Side-chain edits in a minibinder against a Clostridium DUF370 protein

The target, a DUF370 domain-containing protein from Clostridium: MSKFLNIGSDNYISVNKVVVITQPSSAPIKRIIQKTKGNELIDCTKGRKMLSVIFTKDNKVILSPVNKQTLNKRLECLKNKL

The starting binder, 84 residues long: PPSEEDEREFRELLEEIVELMKKALRRKPKGEREKVLKSYEKNVKWIARMAGRSAAFWEEQVEYFVKKSDEVLKEVEEEDEAEQ

Predicted structure:
């Protein structure tokens, strides 16, 4: 059974697809966002401030309005369930 | 050319990925660990290529990651042997 991470605004991603969750404050991360093609960049901020960036195993870059600490906490809870 | 700050910031990301990979390796039986390593290496190569200003710099970062992942795999295997 697949588990899903809530990444804000009723958007969900499969826990198994997450490589790393980071923040958008550094130059390398901003450069990655700029270079990512439109169909591989998934903007889930819905007009709110971008607080985290999620890299996936299938080469997607997902932008989330939920901060890194909250997402990592949710992720760890999901990995520890049954 | 990449600045010292770019290098430091990217190295911080790589170190975070290495720690996540170490946890993933601990969860997997020995026979499945190489698949995990190859998966993380593929993801890091993609991230480094997208983050890079020059191929030489980002190839060095991938080489660093590969070296660290070999060390981490050995470390995890030694942990298993100590528990046996």

The site combined target strands bearing V19, V20, T22 and F55 with a helix bearing P28, R31, I32 and K35. The binder's first helix lay across target V20, T22 and P28, with salt bridges from binder D6 to target R31 and binder E16 to target K68. Its second helix covered target F55 and I32, ending in backbone hydrogen bonds to target R31 and K35.

All structures and binding outcomes here were computed, not measured. Each variant was made from, and compared with, the running best. Edits always refer to binder residues.

1. W46H/I47L changed the second helix, where W46 had touched target F55, N59 and V61, and I47 had touched F55. The pair was predicted to stabilize the complex and became the running best. H46 kept only target N59, while L47 reached both I32 and F55. Leucine may have fitted that hydrophobic patch better, though neither edit was tested alone.

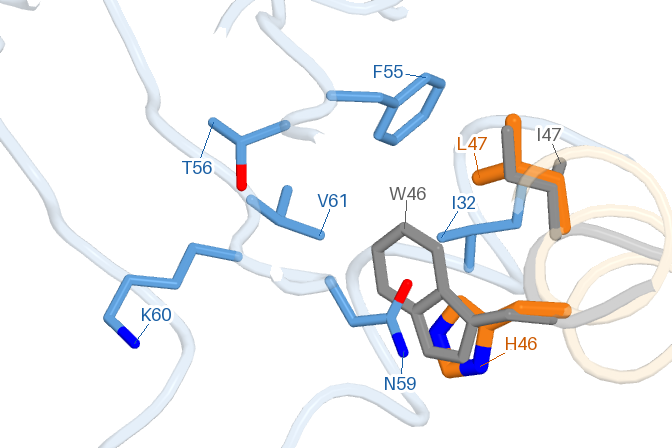
W46H/I47L near target I32, F55, N59 and V61, with old side chains gray, new ones orange and target residues blue. In every panel, a dashed line is a polar contact in that particular model; a bond that most other predictions lack is treated as absent in the text.

2. G52T replaced a loop glycine whose backbone hydrogen-bonded to target K35. The edit was predicted to destabilize the complex and was dropped. T52 only grazed target R31 and K35, and binder M50 also lost its backbone bond to K35. The turn probably needed a conformation that glycine adopts more easily.

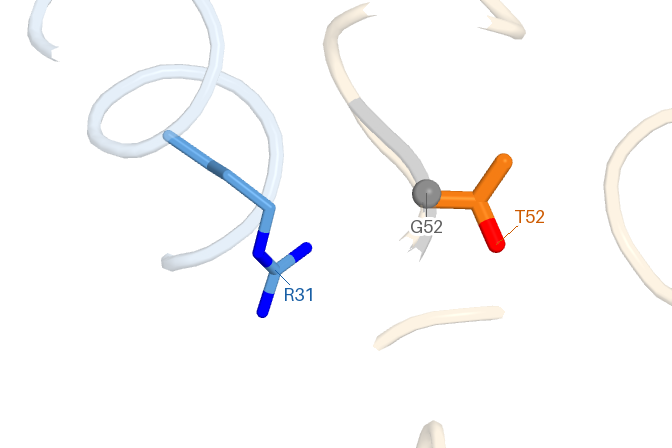
G52T beside target R31.

3. M50F/A51P altered the second helix's end. M50 had contacted target I32 and K35, A51 had contacted P28 and I32, and their backbones had bonded to K35 and R31, respectively. Strong destabilization was predicted, and both edits were discarded. No reliable binding arrangement emerged. Proline may have distorted the helix, or phenylalanine may have crowded the site.

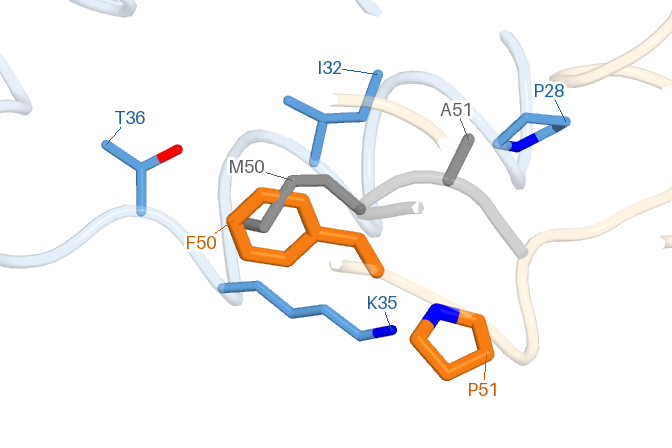
M50F/A51P laid onto the earlier design's pose, with target P28, I32, K35 and T36.

4. E9R reversed the charge of a first-helix residue resting against target S26 and P28. This was predicted to destabilize the complex greatly and was not kept. The binder docked differently, with R9 touching target V19 and K57 and hydrogen-bonding to N59 and the T56 backbone. A long, positive side chain may have suited the original spot, near target R31, poorly.

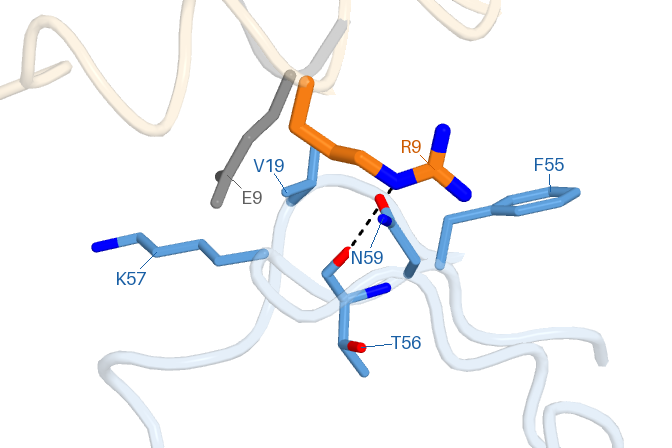
E9R with target V19, T56, K57 and N59, the old binder laid onto the variant's pose.

5. H46Y/R49H edited H46, which touched target N59, and R49, which brushed target K35. Predicted stability was about the same, so the running best stood. The new residues made the same contacts, suggesting that both positions were permissive.

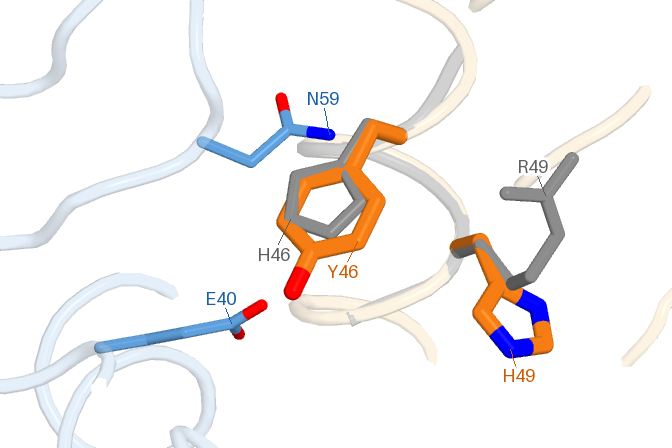
H46Y/R49H with target E40 and N59.

6. E9W put tryptophan where glutamate had met target S26 and P28. The complex was predicted to be much less stable, and the edit was dropped. W9 hydrogen-bonded to target S26 and added contact with I29, but binder F10 lost target P28 and binder L47 lost target I32. The large ring likely displaced existing packing.

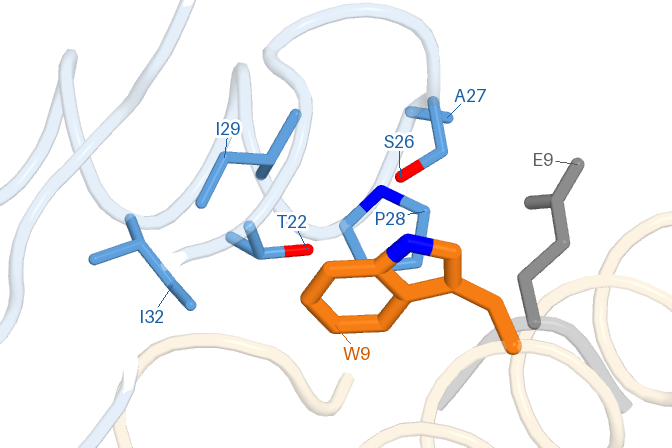
W9 replacing E9 near target S26, P28 and I29.

7. F10L/A51Y changed two residues touching target P28; A51 also met target I32 and backbone-bonded to R31. The pair was predicted to destabilize the complex severely and was set aside. The binder could not be placed with confidence. Lost aromatic packing at 10 or added bulk at 51 could have been responsible.

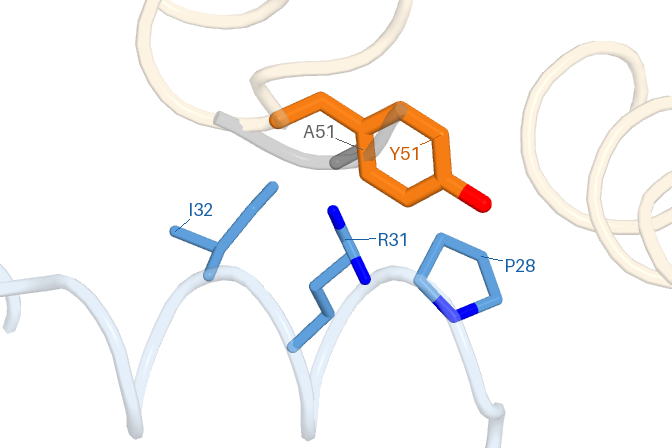
A51Y beside target P28, R31 and I32.

8. N43S shortened a second-helix residue that touched target V19 and hydrogen-bonded to the K57 backbone. Stability was predicted to be essentially unchanged, and N43 stayed. S43 kept the contact without the bond, while binder I17 also reached target V19. The hydrogen bond seemed dispensable.

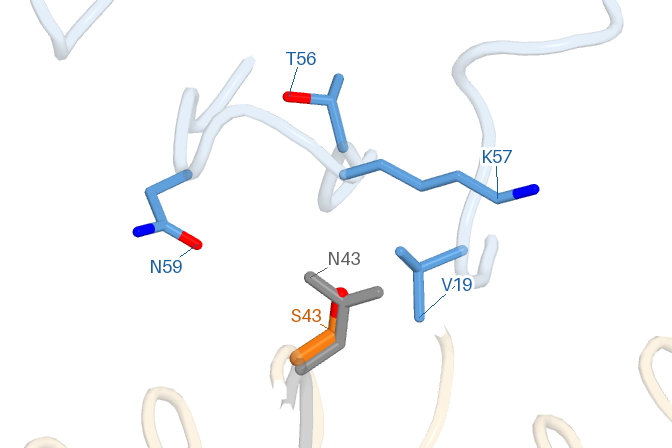
N43S near target V19, K57 and N59.

9. L47A trimmed the leucine lying against target I32 and F55. A large destabilization was predicted, so leucine remained. A47 scarcely reached target I32 and lost F55, and binder N43 and R53 lost interactions too. Alanine probably left a hydrophobic gap unfilled.

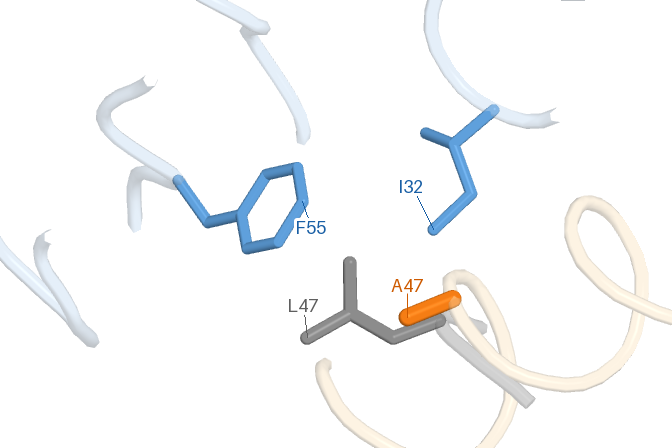
L47A with target I32 and F55.

10. A51M lengthened the alanine that sat against target P28 and I32 and backbone-bonded to R31. This edit was predicted to destabilize the complex strongly and was discarded. M51 still touched target P28 and I32, but its R31 bond disappeared, as did the bond from binder G52 to target K35. The extra length likely pushed the helix end away.

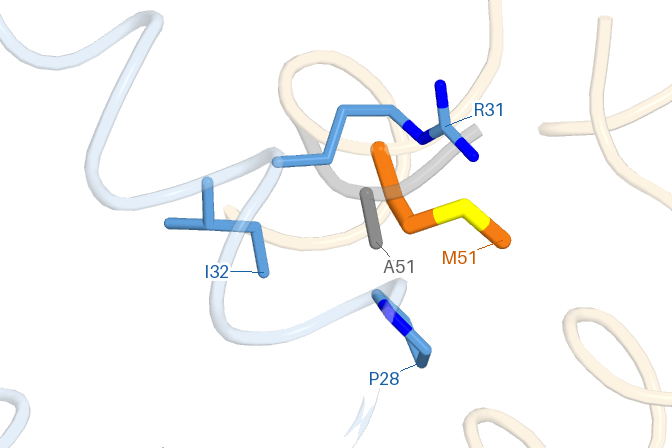
A51M among target P28, R31 and I32.

11. I17M/K23R changed the first helix, where I17 touched target V20 and K23 formed a salt bridge with target E76. The prediction showed little change in stability, and neither edit was carried forward. Both interactions survived, presumably because each replacement preserved the chemistry.

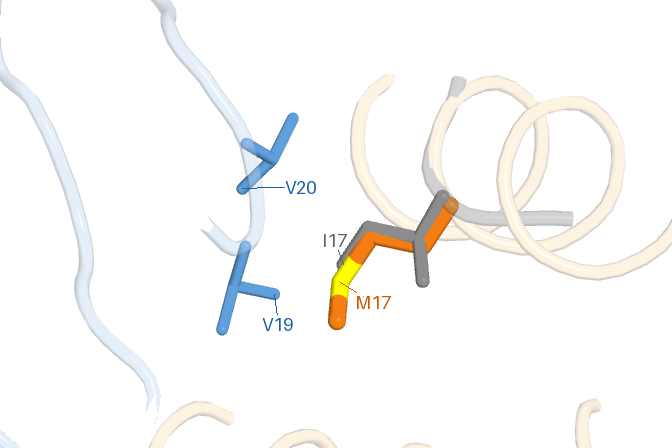
I17M beside target V19 and V20.

12. A24D placed an acid at a first-helix position that had no consistent target contact. It was predicted to stabilize the complex and joined W46H/I47L in the running best. D24 formed a salt bridge with target K79, perhaps offsetting repulsion between that lysine and binder R27. Binder L13 also gained target I29 and F55, and binder E16 gained a hydrogen bond to target T22.

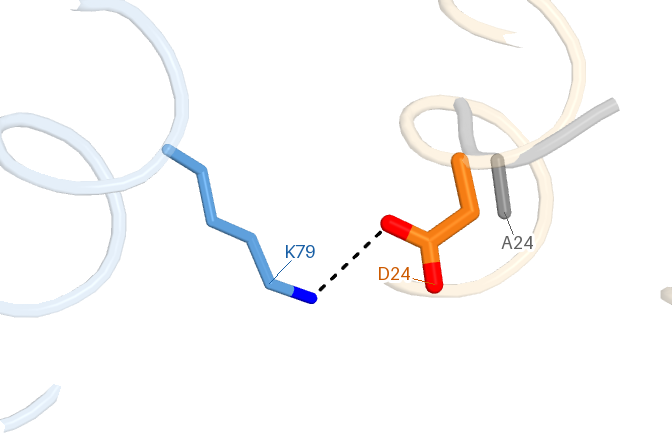
A24D with target K79.

13. I17A/M50L edited I17, which now touched target V19 and V20, and M50, which contacted target I32 and K35. Together they were predicted to destabilize the complex and were dropped. L50 preserved methionine's interactions, but A17 lost target V19, and binder E16, L20 and R27 lost their links to target T22, V20 and N80, respectively. This pointed to looser first-helix packing around the alanine.

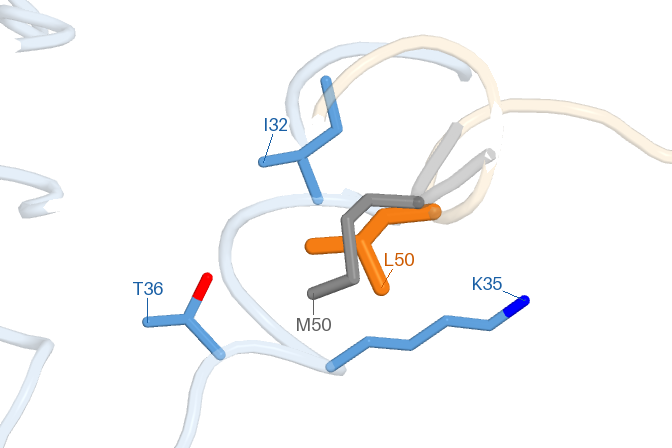
M50L near target I32, K35 and T36.

14. N43Y put a ring where asparagine had touched target V19 and K57 and bonded to the K57 backbone. The complex was predicted to be far less stable, so N43 remained. Y43 kept both neighbors but not the bond, and binder L13 and E16 lost their recent gains. Since serine had been tolerated without that bond, bulk was the likelier cause.

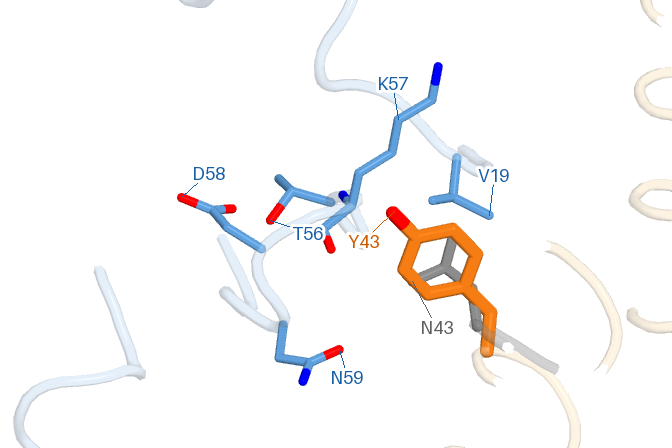
N43Y beside target V19, K57 and N59.

15. N43A/M50L removed the amide beside target V19 and K57 and replaced the methionine against target I32 and K35. The pair was predicted neither to stabilize nor to destabilize the complex appreciably, and was not adopted. A43 kept target V19, binder S39 and Y40 picked up target K57, and L50 matched methionine's contacts. This tolerance further implicated I17A in variant 13.

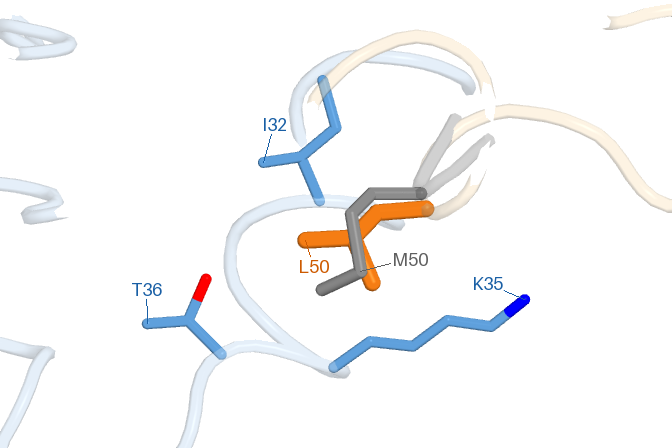
M50L with target I32, K35 and T36.

16. E9Q/H46R neutralized the glutamate against target S26 and P28 and replaced the histidine against target N59. Predicted stability held roughly level, leaving the running best in place. Q9 kept the same neighbors, and R46 added a hydrogen bond to target N59, while binder N43 lost its bond to target K57. Position 9 apparently did not require a negative charge.

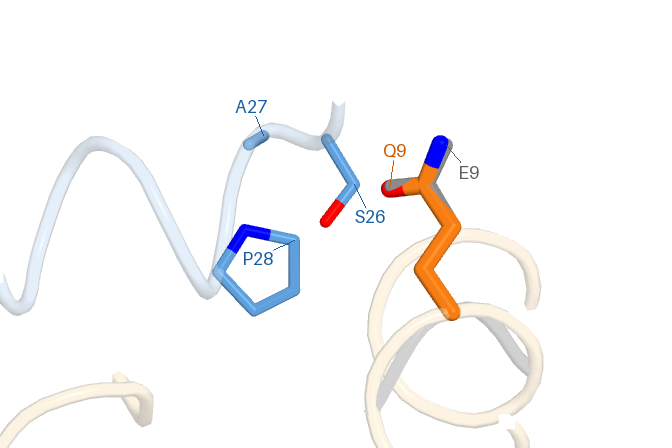
E9Q next to target S26, A27 and P28.

17. E9P/A51Y changed E9, against target S26 and P28, and A51, against target P28 and I32. The variant was predicted to destabilize the complex and was not kept. P9 lost target S26. Y51 retained the backbone bond to target R31, but binder L47 lost target I32 and binder G52 lost its bond to target K35. Crowding at 51 was again plausible, though proline could have contributed. The contacts did not explain why the penalty was milder than for A51M.

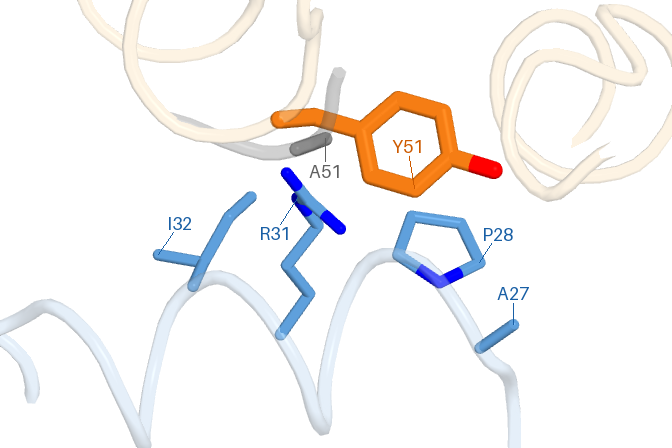
A51Y with target P28, R31 and I32.

The best design overall was variant 12, carrying A24D/W46H/I47L. It had a confidently modelled interface and was predicted to form a more stable complex than the starting binder.

Its sequence: PPSEEDEREFRELLEEIVELMKKDLRRKPKGEREKVLKSYEKNVKHLARMAGRSAAFWEEQVEYFVKKSDEVLKEVEEEDEAEQ

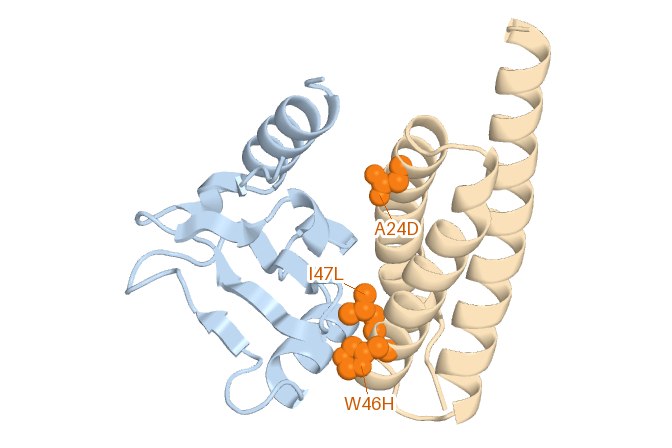
The final complex, with the target pale blue, the binder pale orange and side chains differing from the start as orange spheres.

The predictions favored a closely fitted hydrophobic center: leucine at binder 47 against target I32 and F55, and a sizeable nonpolar residue at 17 against target V20. Binder F10, L13 and L20 extended this surface but were never edited alone. Alanine at 51 and glycine at 52 were favored, preserving backbone bonds to target R31 and K35. At the rim, an acid at binder 24 suited target K79, alongside salt bridges from binder 6, 16 and 23 to target R31, K68 and E76.

Within the combinations tested, binder 9 accepted glutamate or glutamine, 43 small residues, 46 histidine, tyrosine or arginine, and 50 methionine or leucine. The predictions argued against arginine or tryptophan at 9, tyrosine at 43, bulk at 51, threonine at 52, and alanine at 47 or, probably, 17.